Nanobody edits against a response regulator

Target, a response regulator (possibly a single domain of it): MAQEREGTILFVDDEREVADAYALRLRSRYGDVRTAYGGEEALVEMDDTVDVVLLDRRMPYSGDNVLRDLRDYGYDCRIIMVTAVDPGFGIVDMPFDDYLCKPIDKEDLFAAIDQQLEAASYDDPLTAFFSLTAKLAVLEAEHTAEQLAESTEYLRMQRRSEKLREELAVSEENFTEMRETFTAINRAG

Starting nanobody, numbered sequentially rather than by an antibody scheme: QVQLQESGGGLEQAGDSLRLSCAASGLGISFKRSGWFRQAPGKEREFVAYIYRSSGKAYYTNSVKGRFTISRDNAKNTVYLQMNSLKPEDTAVYYCARALLNGSSTSESRFHYWGQGTQVTVSS

Predicted starting complex, target first:
């Protein structure tokens, strides 16, 4: 018999029909999928058992606040921003693990979740590198070359990413494969 | 490659205490839950305890509650099982097991890495 993919998923979106539609899709692949219909409900539903949180930004208690609260509390979960909000340069300081712009097709959503479930065991340098890679990818998709070149935050992040990539390429046996799999996901809506 | 190495097993008298340790070697893996299972002669392997890496919250099978305490030292990537008030029924091979994901299931299939086991024998 085929088994459902291991992992506990919490999907957070204040638009109930959207949350329910995504949750139904996720339940075709994952055995434990939970929903919360707003930022405050997400904090009530969260506990140690959750592996991945899929988090919309634009909500009454904003997803940005939920992200900070989850990190401040010290939960050891992966957080993917899944939102229609266009990323500004302020995302450089946000402690998410991935960023996906709606609309996102089923295959890319599953790939992003599966990758975060695999990455849950990554040490801090690998986690930092892939978080930077996600931020760079969405900023590059949403801004012109001139806008990127004028952002000191983007340029600093790019240099950090290059440095980490060089170090990880030496120290991590499977790094090239991990990076290729991660970057294959279409994160732009 | 990650390897789990148990230590601390042995022969004890009923009522005594024993402390098991499980160190993980191998770089780049941060386990989300760590735990212990045991297998008595002629029986199926059974869950004993697990602990969450982040919160330190622990869960136990009923037969060991109040007698066994699981703990972890994240800096040393080591998990411990303090076994007090030992009974002959605790005689088993004890296996360290680690999970890459959170969840709450005590099924063996949810634990991805396993040690070789250490024998604990409790005589009456």
């Amino acid at each position: 018999m085929a088994q459902e993919r291991e992992g506990t998923i919490l999907f957070v979106d204040d638009e109930r029909e959207v949350a329910d539609a995504y949750a139904l899709r996720l339940r075709s692949r994952y055995g434990d999928v939970r929903t919360a219909y707003g930022g405050e409900e997400a904090l009530v539903e969260m506990d140690d058992t959750v592996d991945v949180v899929l988090l919309d930004r634009r909500m009454p208690y904003s997803g940005d606040n939920v992200l900070r609260d989850l990190r401040d509390y010290g939960y050891d979960c992966r957080i993917i921003m899944v939102t229609a909000v266009d990323p500004g340069f302020g995302i450089v300081d946000m402690p998410f693990d991935d960023y996906l712009c709606k609309p996102i097709d089923k295959e890319d959503l599953f790939a992003a979740i599966d990758q975060q479930l695999e990455a849950a065991s990554y040490d801090d340098p690998l986690t930092a590198f892939f978080s930077l890679t996600a931020k760079l990818a969405v900023l590059e998709a949403e801004h012109t070359a001139e806008q990127l070149a004028e952002s000191t935050e983007y340029l600093r992040m790019q240099r950090r990413s290059e440095k980490l990539r060089e170090e990880l390429a030496v120290s991590e046996e499977n790094f090239t494969e991990m990076r290729e799999t991660f970057t294959a996901i279409n994160r732009a809506g | 490659q990650v390897q789990l190495q148990e230590s601390g097993g042995g022969l004890e008298q009923a009522g005594d205490s024993l402390r098991l340790s499980c160190a993980a070697s191998g770089l780049g893996i941060s386990f989300k839950r760590s735990g212990w299972f045991r297998q008595a002669p002629g029986k199926e392997r059974e869950f004993v305890a697990y602990i969450y890496r982040s919160s330190g919250k622990a869960y136990y099978t009923n037969s060991v509650k109040g007698r066994f305490t699981i703990s972890r030292d994240n800096a040393k990537n080591t998990v411990y099982l303090q076994m007090n008030s030992l009974k002959p029924e605790d005689t088993a091979v004890y296996y360290c097991a680690r999970a890459l994901l959170n969840g709450s299931s005590t099924s063996e299939s949810r634990f991805h890495y396993w040690g070789q086991g250490t024998q604990v024998t409790v005589s009456s």

All structures here are computed, and every verdict on binding comes from those models rather than from measurement.

Trial 1. Q: Any binding penalty from L101F? A: Yes, a penalty is predicted. In the binder's CDR3, L101 rests against target E6 and D51. Phenylalanine keeps these contacts and also reaches target L117, so the contacts alone do not explain the loss. The starting design remains the reference, the best so far on which each trial builds.

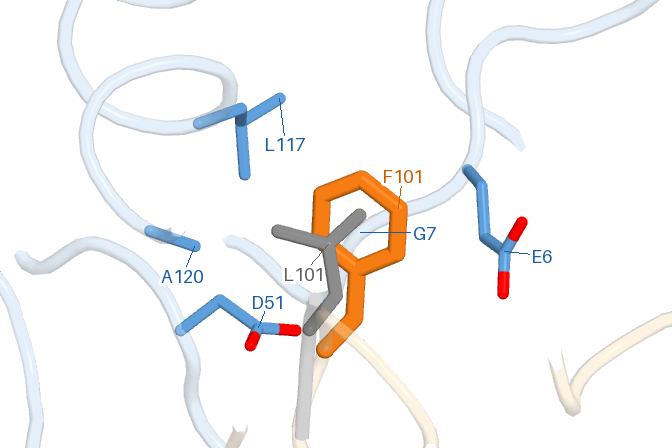
L101F beside target E6, D51 and L117, with the old side chain gray, the new one orange and target residues blue. Only one of the repeated predictions is pictured each time, with dashes for its possible hydrogen bonds; a bond that most other predictions lack is treated as absent in the text.

Trial 2. Q: With S30H, Y52F and R110M, would the binder hold the target more firmly? A: No, far less firmly, by prediction. In the reference, CDR1's S30 only grazes target A120 and S121, CDR2's Y52 lies against target D48, and CDR3's R110 forms a salt bridge with target E6. The variant has no reliable modelled placement. Uncharged methionine cannot make that bridge, a plausible cost, but the blame cannot be divided among the edits.

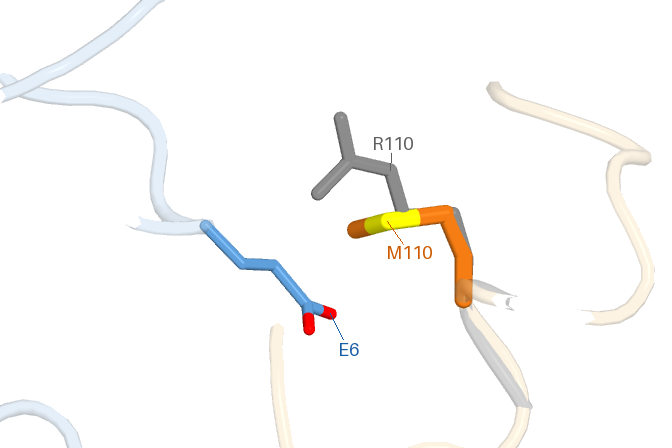
R110M near target E6, with the variant laid onto the earlier design's pose.

Trial 3. Q: Do R53K, G103S and R110S disrupt association with the target? A: Yes, the model predicts disruption. In CDR2, R53 loses its salt bridge to target D76, and lysine finds no lasting partner. In CDR3, G103's backbone hydrogen bond with target T49 gives way to faint contact, and S110 only brushes target E6. Binder L100 gains packing on target S121, which apparently cannot offset the polar losses.

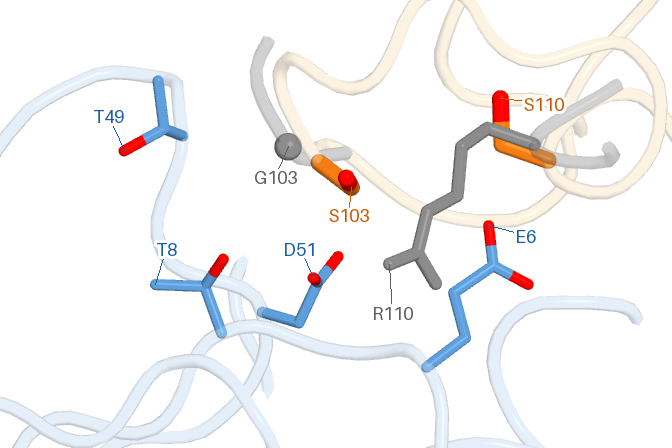
G103S and R110S with target E6, T8, T49 and D51.

Trial 4. Q: Can I order R53N, L101P and G103F without worrying about losing binding? A: No, predicted binding drops sharply. The model cannot place this variant with confidence. Asparagine lacks R53's charge for target D76, proline constrains the backbone where L101 meets target E6 and D51, and phenylalanine adds bulk where G103 bonds to target T49. Any of these could contribute.

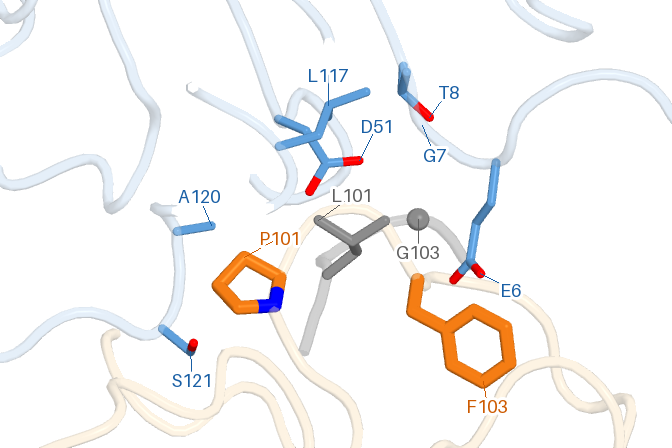
L101P and G103F, laid onto the earlier design's pose, near target E6, T8, D51 and L117.

Trial 5. Q: Any binding penalty from S30N? A: None; it is a predicted bonus. Serine scarcely meets target A120 and S121, whereas N30 makes a backbone-to-backbone hydrogen bond with S121. Since the bond uses the main chain, asparagine may help by favoring a suitable CDR1 shape. The gain comes even though binder R53 loses its bridge to target D76. S30N joins the reference.

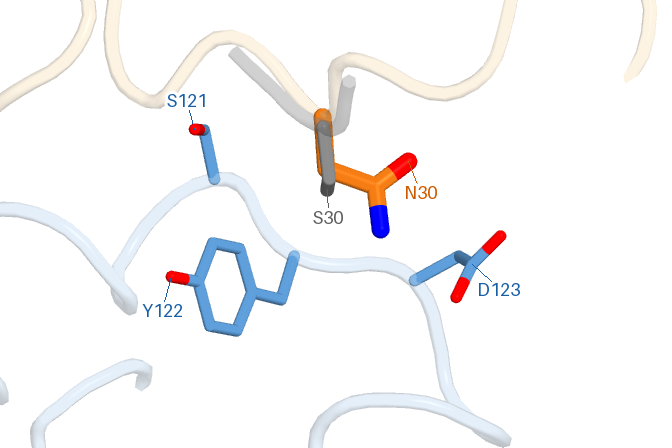
S30N beside target S121, Y122 and D123.

Trial 6. Q: With K32R and H112N, would the binder hold the target more firmly? A: Yes, more firmly in the model. In CDR1, R32 keeps lysine's packing, its salt bridge to target D76 and its hydrogen bond to the backbone of target A120, although it sits near the like-charged target R78. In CDR3, N112 gives up histidine's hydrogen bond to target E6. Elsewhere, binder R53 regains D76, binder L100 settles against target A120 and S121, and binder N30 loses its backbone bond. These shifts may add up to the gain, but neither edit can claim it alone. Both are carried forward.

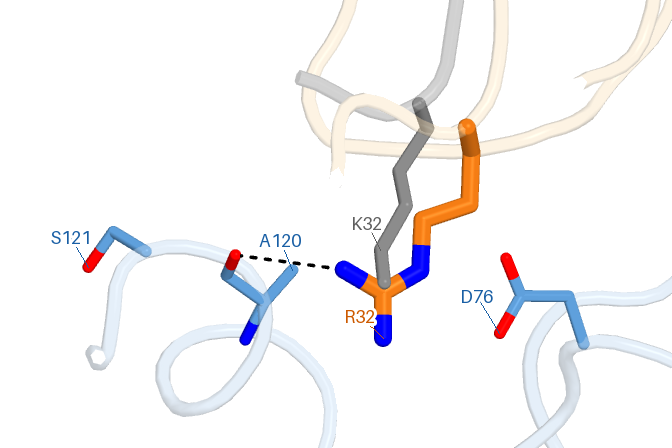
K32R with target D76, A120 and S121.

Trial 7. Q: Does I29L disrupt association with the target? A: Yes, association is predicted to weaken. Both isomers pack against target S121 from CDR1. Nearby, binder R32 moves its hydrogen bond from the backbone of target A120 to that of D76. The different branching may nudge the loop, though the contacts offer no clear cause. The reference keeps I29.

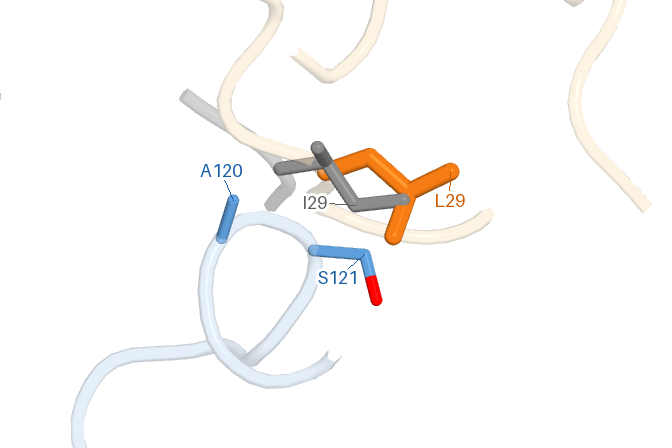
I29L beside target A120 and S121.

Trial 8. Q: Can I order S54R and L100I without worrying about losing binding? A: No, binding is expected to drop. In CDR2, R54 keeps serine's contact with target D76 and adds packing and a hydrogen bond at the backbone of target G74, but no salt bridge. In CDR3, I100 retains target S121 and loses A120. That thinner packing may matter, although neither edit is tested alone.

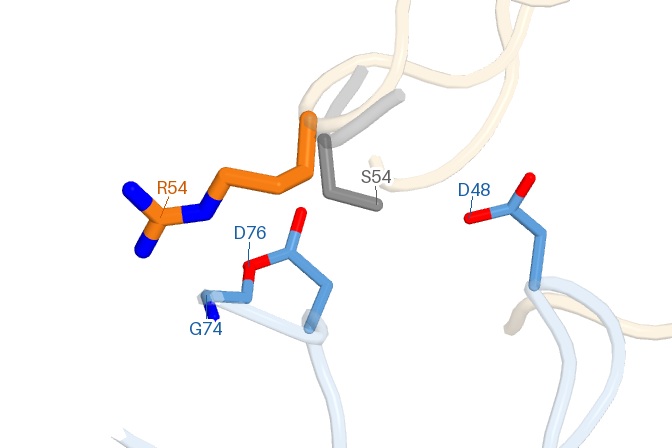
S54R with target D48, G74 and D76.

Trial 9. Q: Any binding penalty from G28F, I29L and N112H? A: None; the prediction is a bonus. In CDR1, G28 hardly reaches target D123. F28 bonds to it backbone to backbone and packs against target D123, L126, S171 and E172. L29 still rests on target S121, and H112 restores the hydrogen bond to target E6. Binder N30 and L100 gain backbone hydrogen bonds to S121, while binder R32 and L100 lose packing on target A120 and binder R53 loses its salt bridge. The ring's new surface is a plausible source of the gain, especially as I29L alone did worse, but H112 may share the credit. All three edits enter the reference.

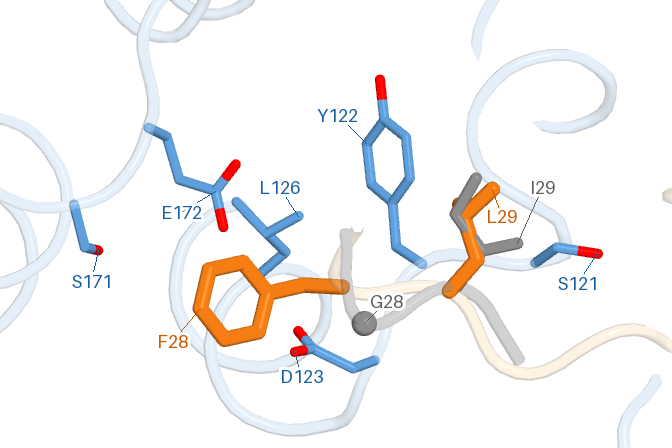
G28F and I29L near target S121, D123, L126, S171 and E172, with the old binder laid onto the new pose.

Trial 10. Q: With F28R and N30G, would the binder hold the target more firmly? A: No, the model has it holding far less firmly. R28 leaves the phenylalanine's site and rests on target S121, while G30 loses asparagine's hydrogen bonds to S121 and its packing on target D123. Binder L29 and L100 also lose their packing and hydrogen bond, respectively, at S121. Trading a hydrophobic ring for a charge while making the backbone more flexible probably unseats CDR1.

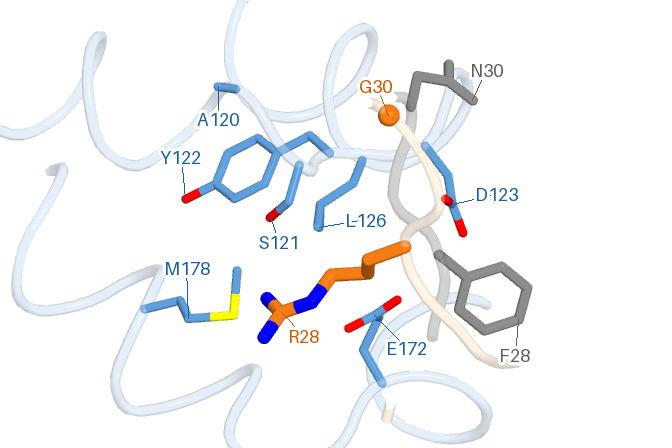
F28R and N30G with target S121, D123, L126 and E172.

Trial 11. Q: Do R32K and S55D disrupt association with the target? A: Yes, severe disruption is predicted. No trustworthy placement emerges. In the reference, R32 bridges to target D76 and CDR2's S55 hydrogen bonds to target D48. Lysine made that bridge in earlier designs, so suspicion falls more on D55, which would put a negative charge beside D48. The pairing leaves this unproven.

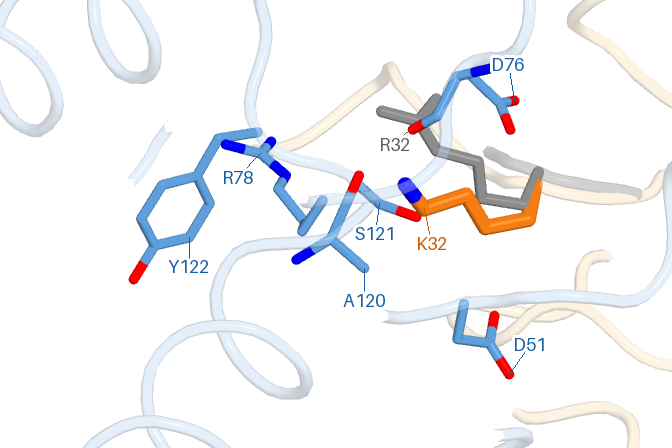
R32K, laid onto the earlier design's pose, near target D76, R78 and A120.

Trial 12. Q: Can I order N30E without worrying about losing binding? A: No, expect a large drop in predicted binding. Glutamate loses N30's hydrogen bonds to target S121 and brings its negative charge close to target D124. Binder F28 loses its backbone bond with target D123, and binder L100 loses its hold on S121. Charge repulsion probably displaces the loop, with effects that spread to its neighbors.

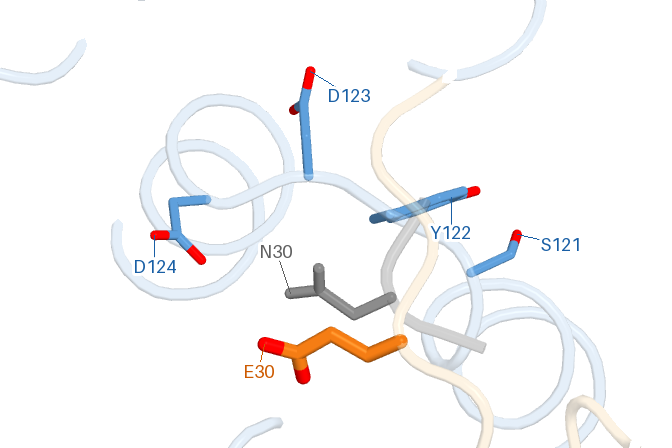
N30E beside target S121, D123 and D124.

Trial 13. Q: Any binding penalty from F28W? A: Yes, the model assigns a penalty. Tryptophan only skims target D123 and gives up the packing on target L126, S171 and E172. Binder N30 and L100 each lose hydrogen bonding to target S121. The larger ring seems unable to sit where phenylalanine does, so being aromatic is not enough.

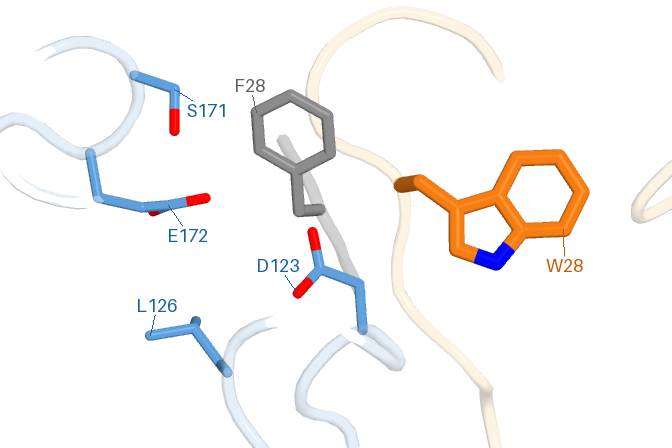
F28W with target D123, L126, S171 and E172.

Trial 14. Q: With A99P and S109G, would the binder hold the target more firmly? A: No, the predicted hold is far weaker. Both positions lie in CDR3 at the edge of the interface, A99 grazing target S121 and S109 grazing target E6. The variant has no dependable placement, and such light contacts do not explain that. Proline restricts a backbone and glycine loosens it, so a change in loop shape is a reasonable guess.

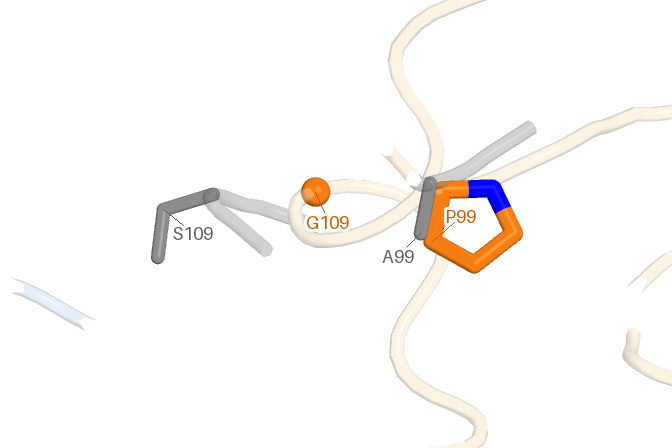
S109G and A99P, with no target residue close enough to be drawn.

Trial 15. Q: Does N30S disrupt association with the target? A: Yes, computed association weakens. Serine makes only glancing contact with target A120 and Y122, in place of asparagine's bonds to S121. Binder F28 and L100 lose their backbone hydrogen bonds to target D123 and S121, respectively. This mirrors trial 5 and suggests that N30 helps position the residues around it.

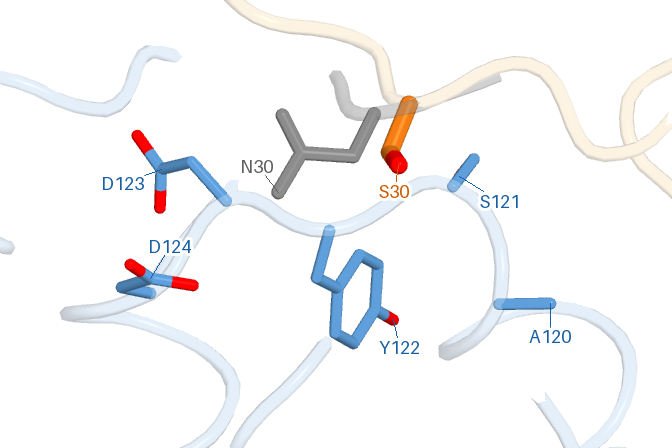
N30S beside target A120, S121, Y122 and D123.

Trial 16. Q: Can I order L101V, G103I and R110L without worrying about losing binding? A: No, binding is predicted to fall steeply. The model finds no convincing placement. Valine is shorter than L101, which spans target E6, D51 and L117. Isoleucine may crowd G103's backbone approach to target T49, and leucine cannot replace R110's salt bridge to E6. Their separate costs are unknown.

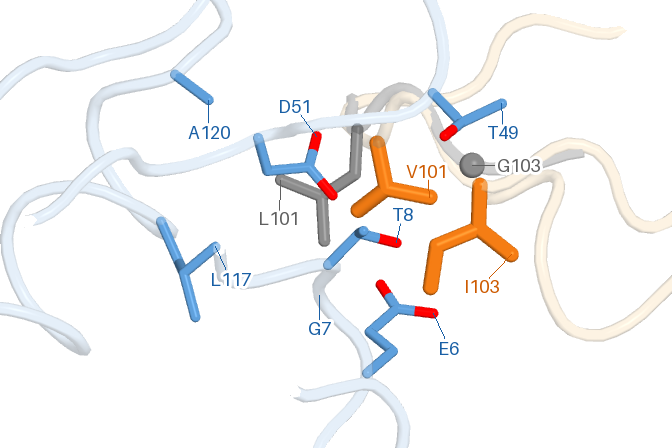
L101V and G103I, laid onto the earlier design's pose, near target E6, T49, D51 and L117.

Trial 17. Q: Any binding penalty from F28Y and S54G? A: Yes, there is a predicted penalty. Y28 lies on target S121 instead of the surface around D123 and L126, and G54 keeps little of serine's contact with target D76. Binder L29 and N30 lose their packing and bonds at S121, although N30 gains a hydrogen bond to the backbone of target Y122 and binder R53 regains its bridge to D76. The added hydroxyl may fit phenylalanine's site poorly, but S54G could also contribute.

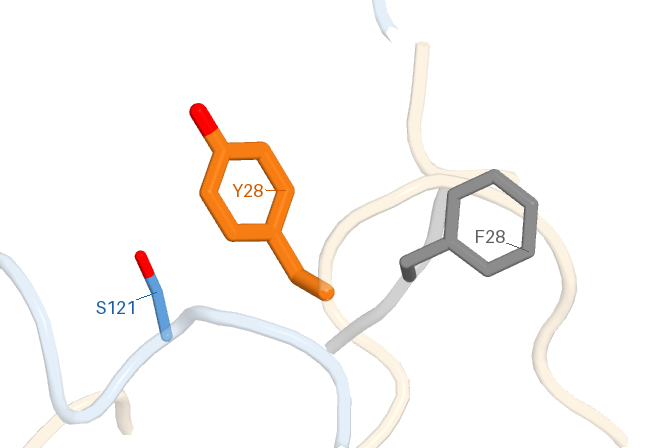
F28Y beside target S121, with the old binder laid onto the new pose.

The best design is the reference from trial 9. It carries G28F, I29L, S30N and K32R, with H112 restored, and is predicted to bind far better than the start, through a confidently modelled interface.

Final sequence: QVQLQESGGGLEQAGDSLRLSCAASGLFLNFRRSGWFRQAPGKEREFVAYIYRSSGKAYYTNSVKGRFTISRDNAKNTVYLQMNSLKPEDTAVYYCARALLNGSSTSESRFHYWGQGTQVTVSS

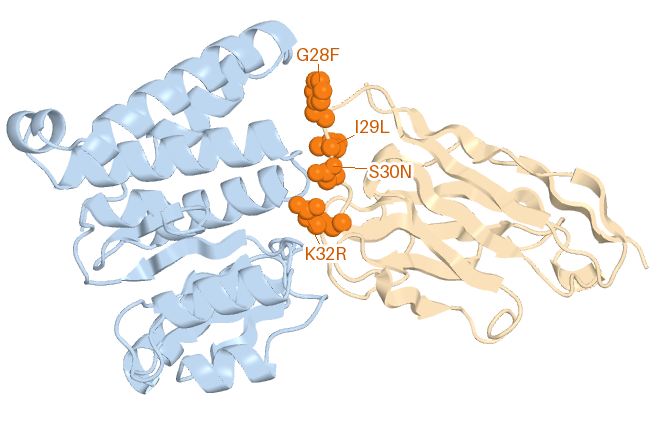
The whole final complex, with the target pale blue, the binder pale orange and side chains that differ from the start as orange spheres.

What does this target want from a binder? In CDR1, the predictions favor phenylalanine at 28, lying on target D123, L126, S171 and E172, and asparagine at 30, whose backbone bonds to target S121. Position 29 supplies an aliphatic contact with S121, though leucine has no demonstrated advantage over isoleucine. A positive side chain at 32 pairs with target D76, while the bridge from binder R53 to D76 appears dispensable.

In CDR2, the favored design keeps Y52 and the small polar S55 against target D48, and S54 against D76. In CDR3, it keeps leucines at 100 and 101 for packing, and R110 and H112 as partners for target E6. Binder N102, never edited, hydrogen bonds to target V50, D51 and D76, and G103 brings its backbone up to target T49.

The predictions argue against larger rings at binder positions 28 and 101, and against negative charge at 30, near target D124. With less certainty, because these edits came in groups, they also disfavor arginine at 28, an acid at 55, proline at 99 or 101, any side chain at 103, and removing the positive charge at 110.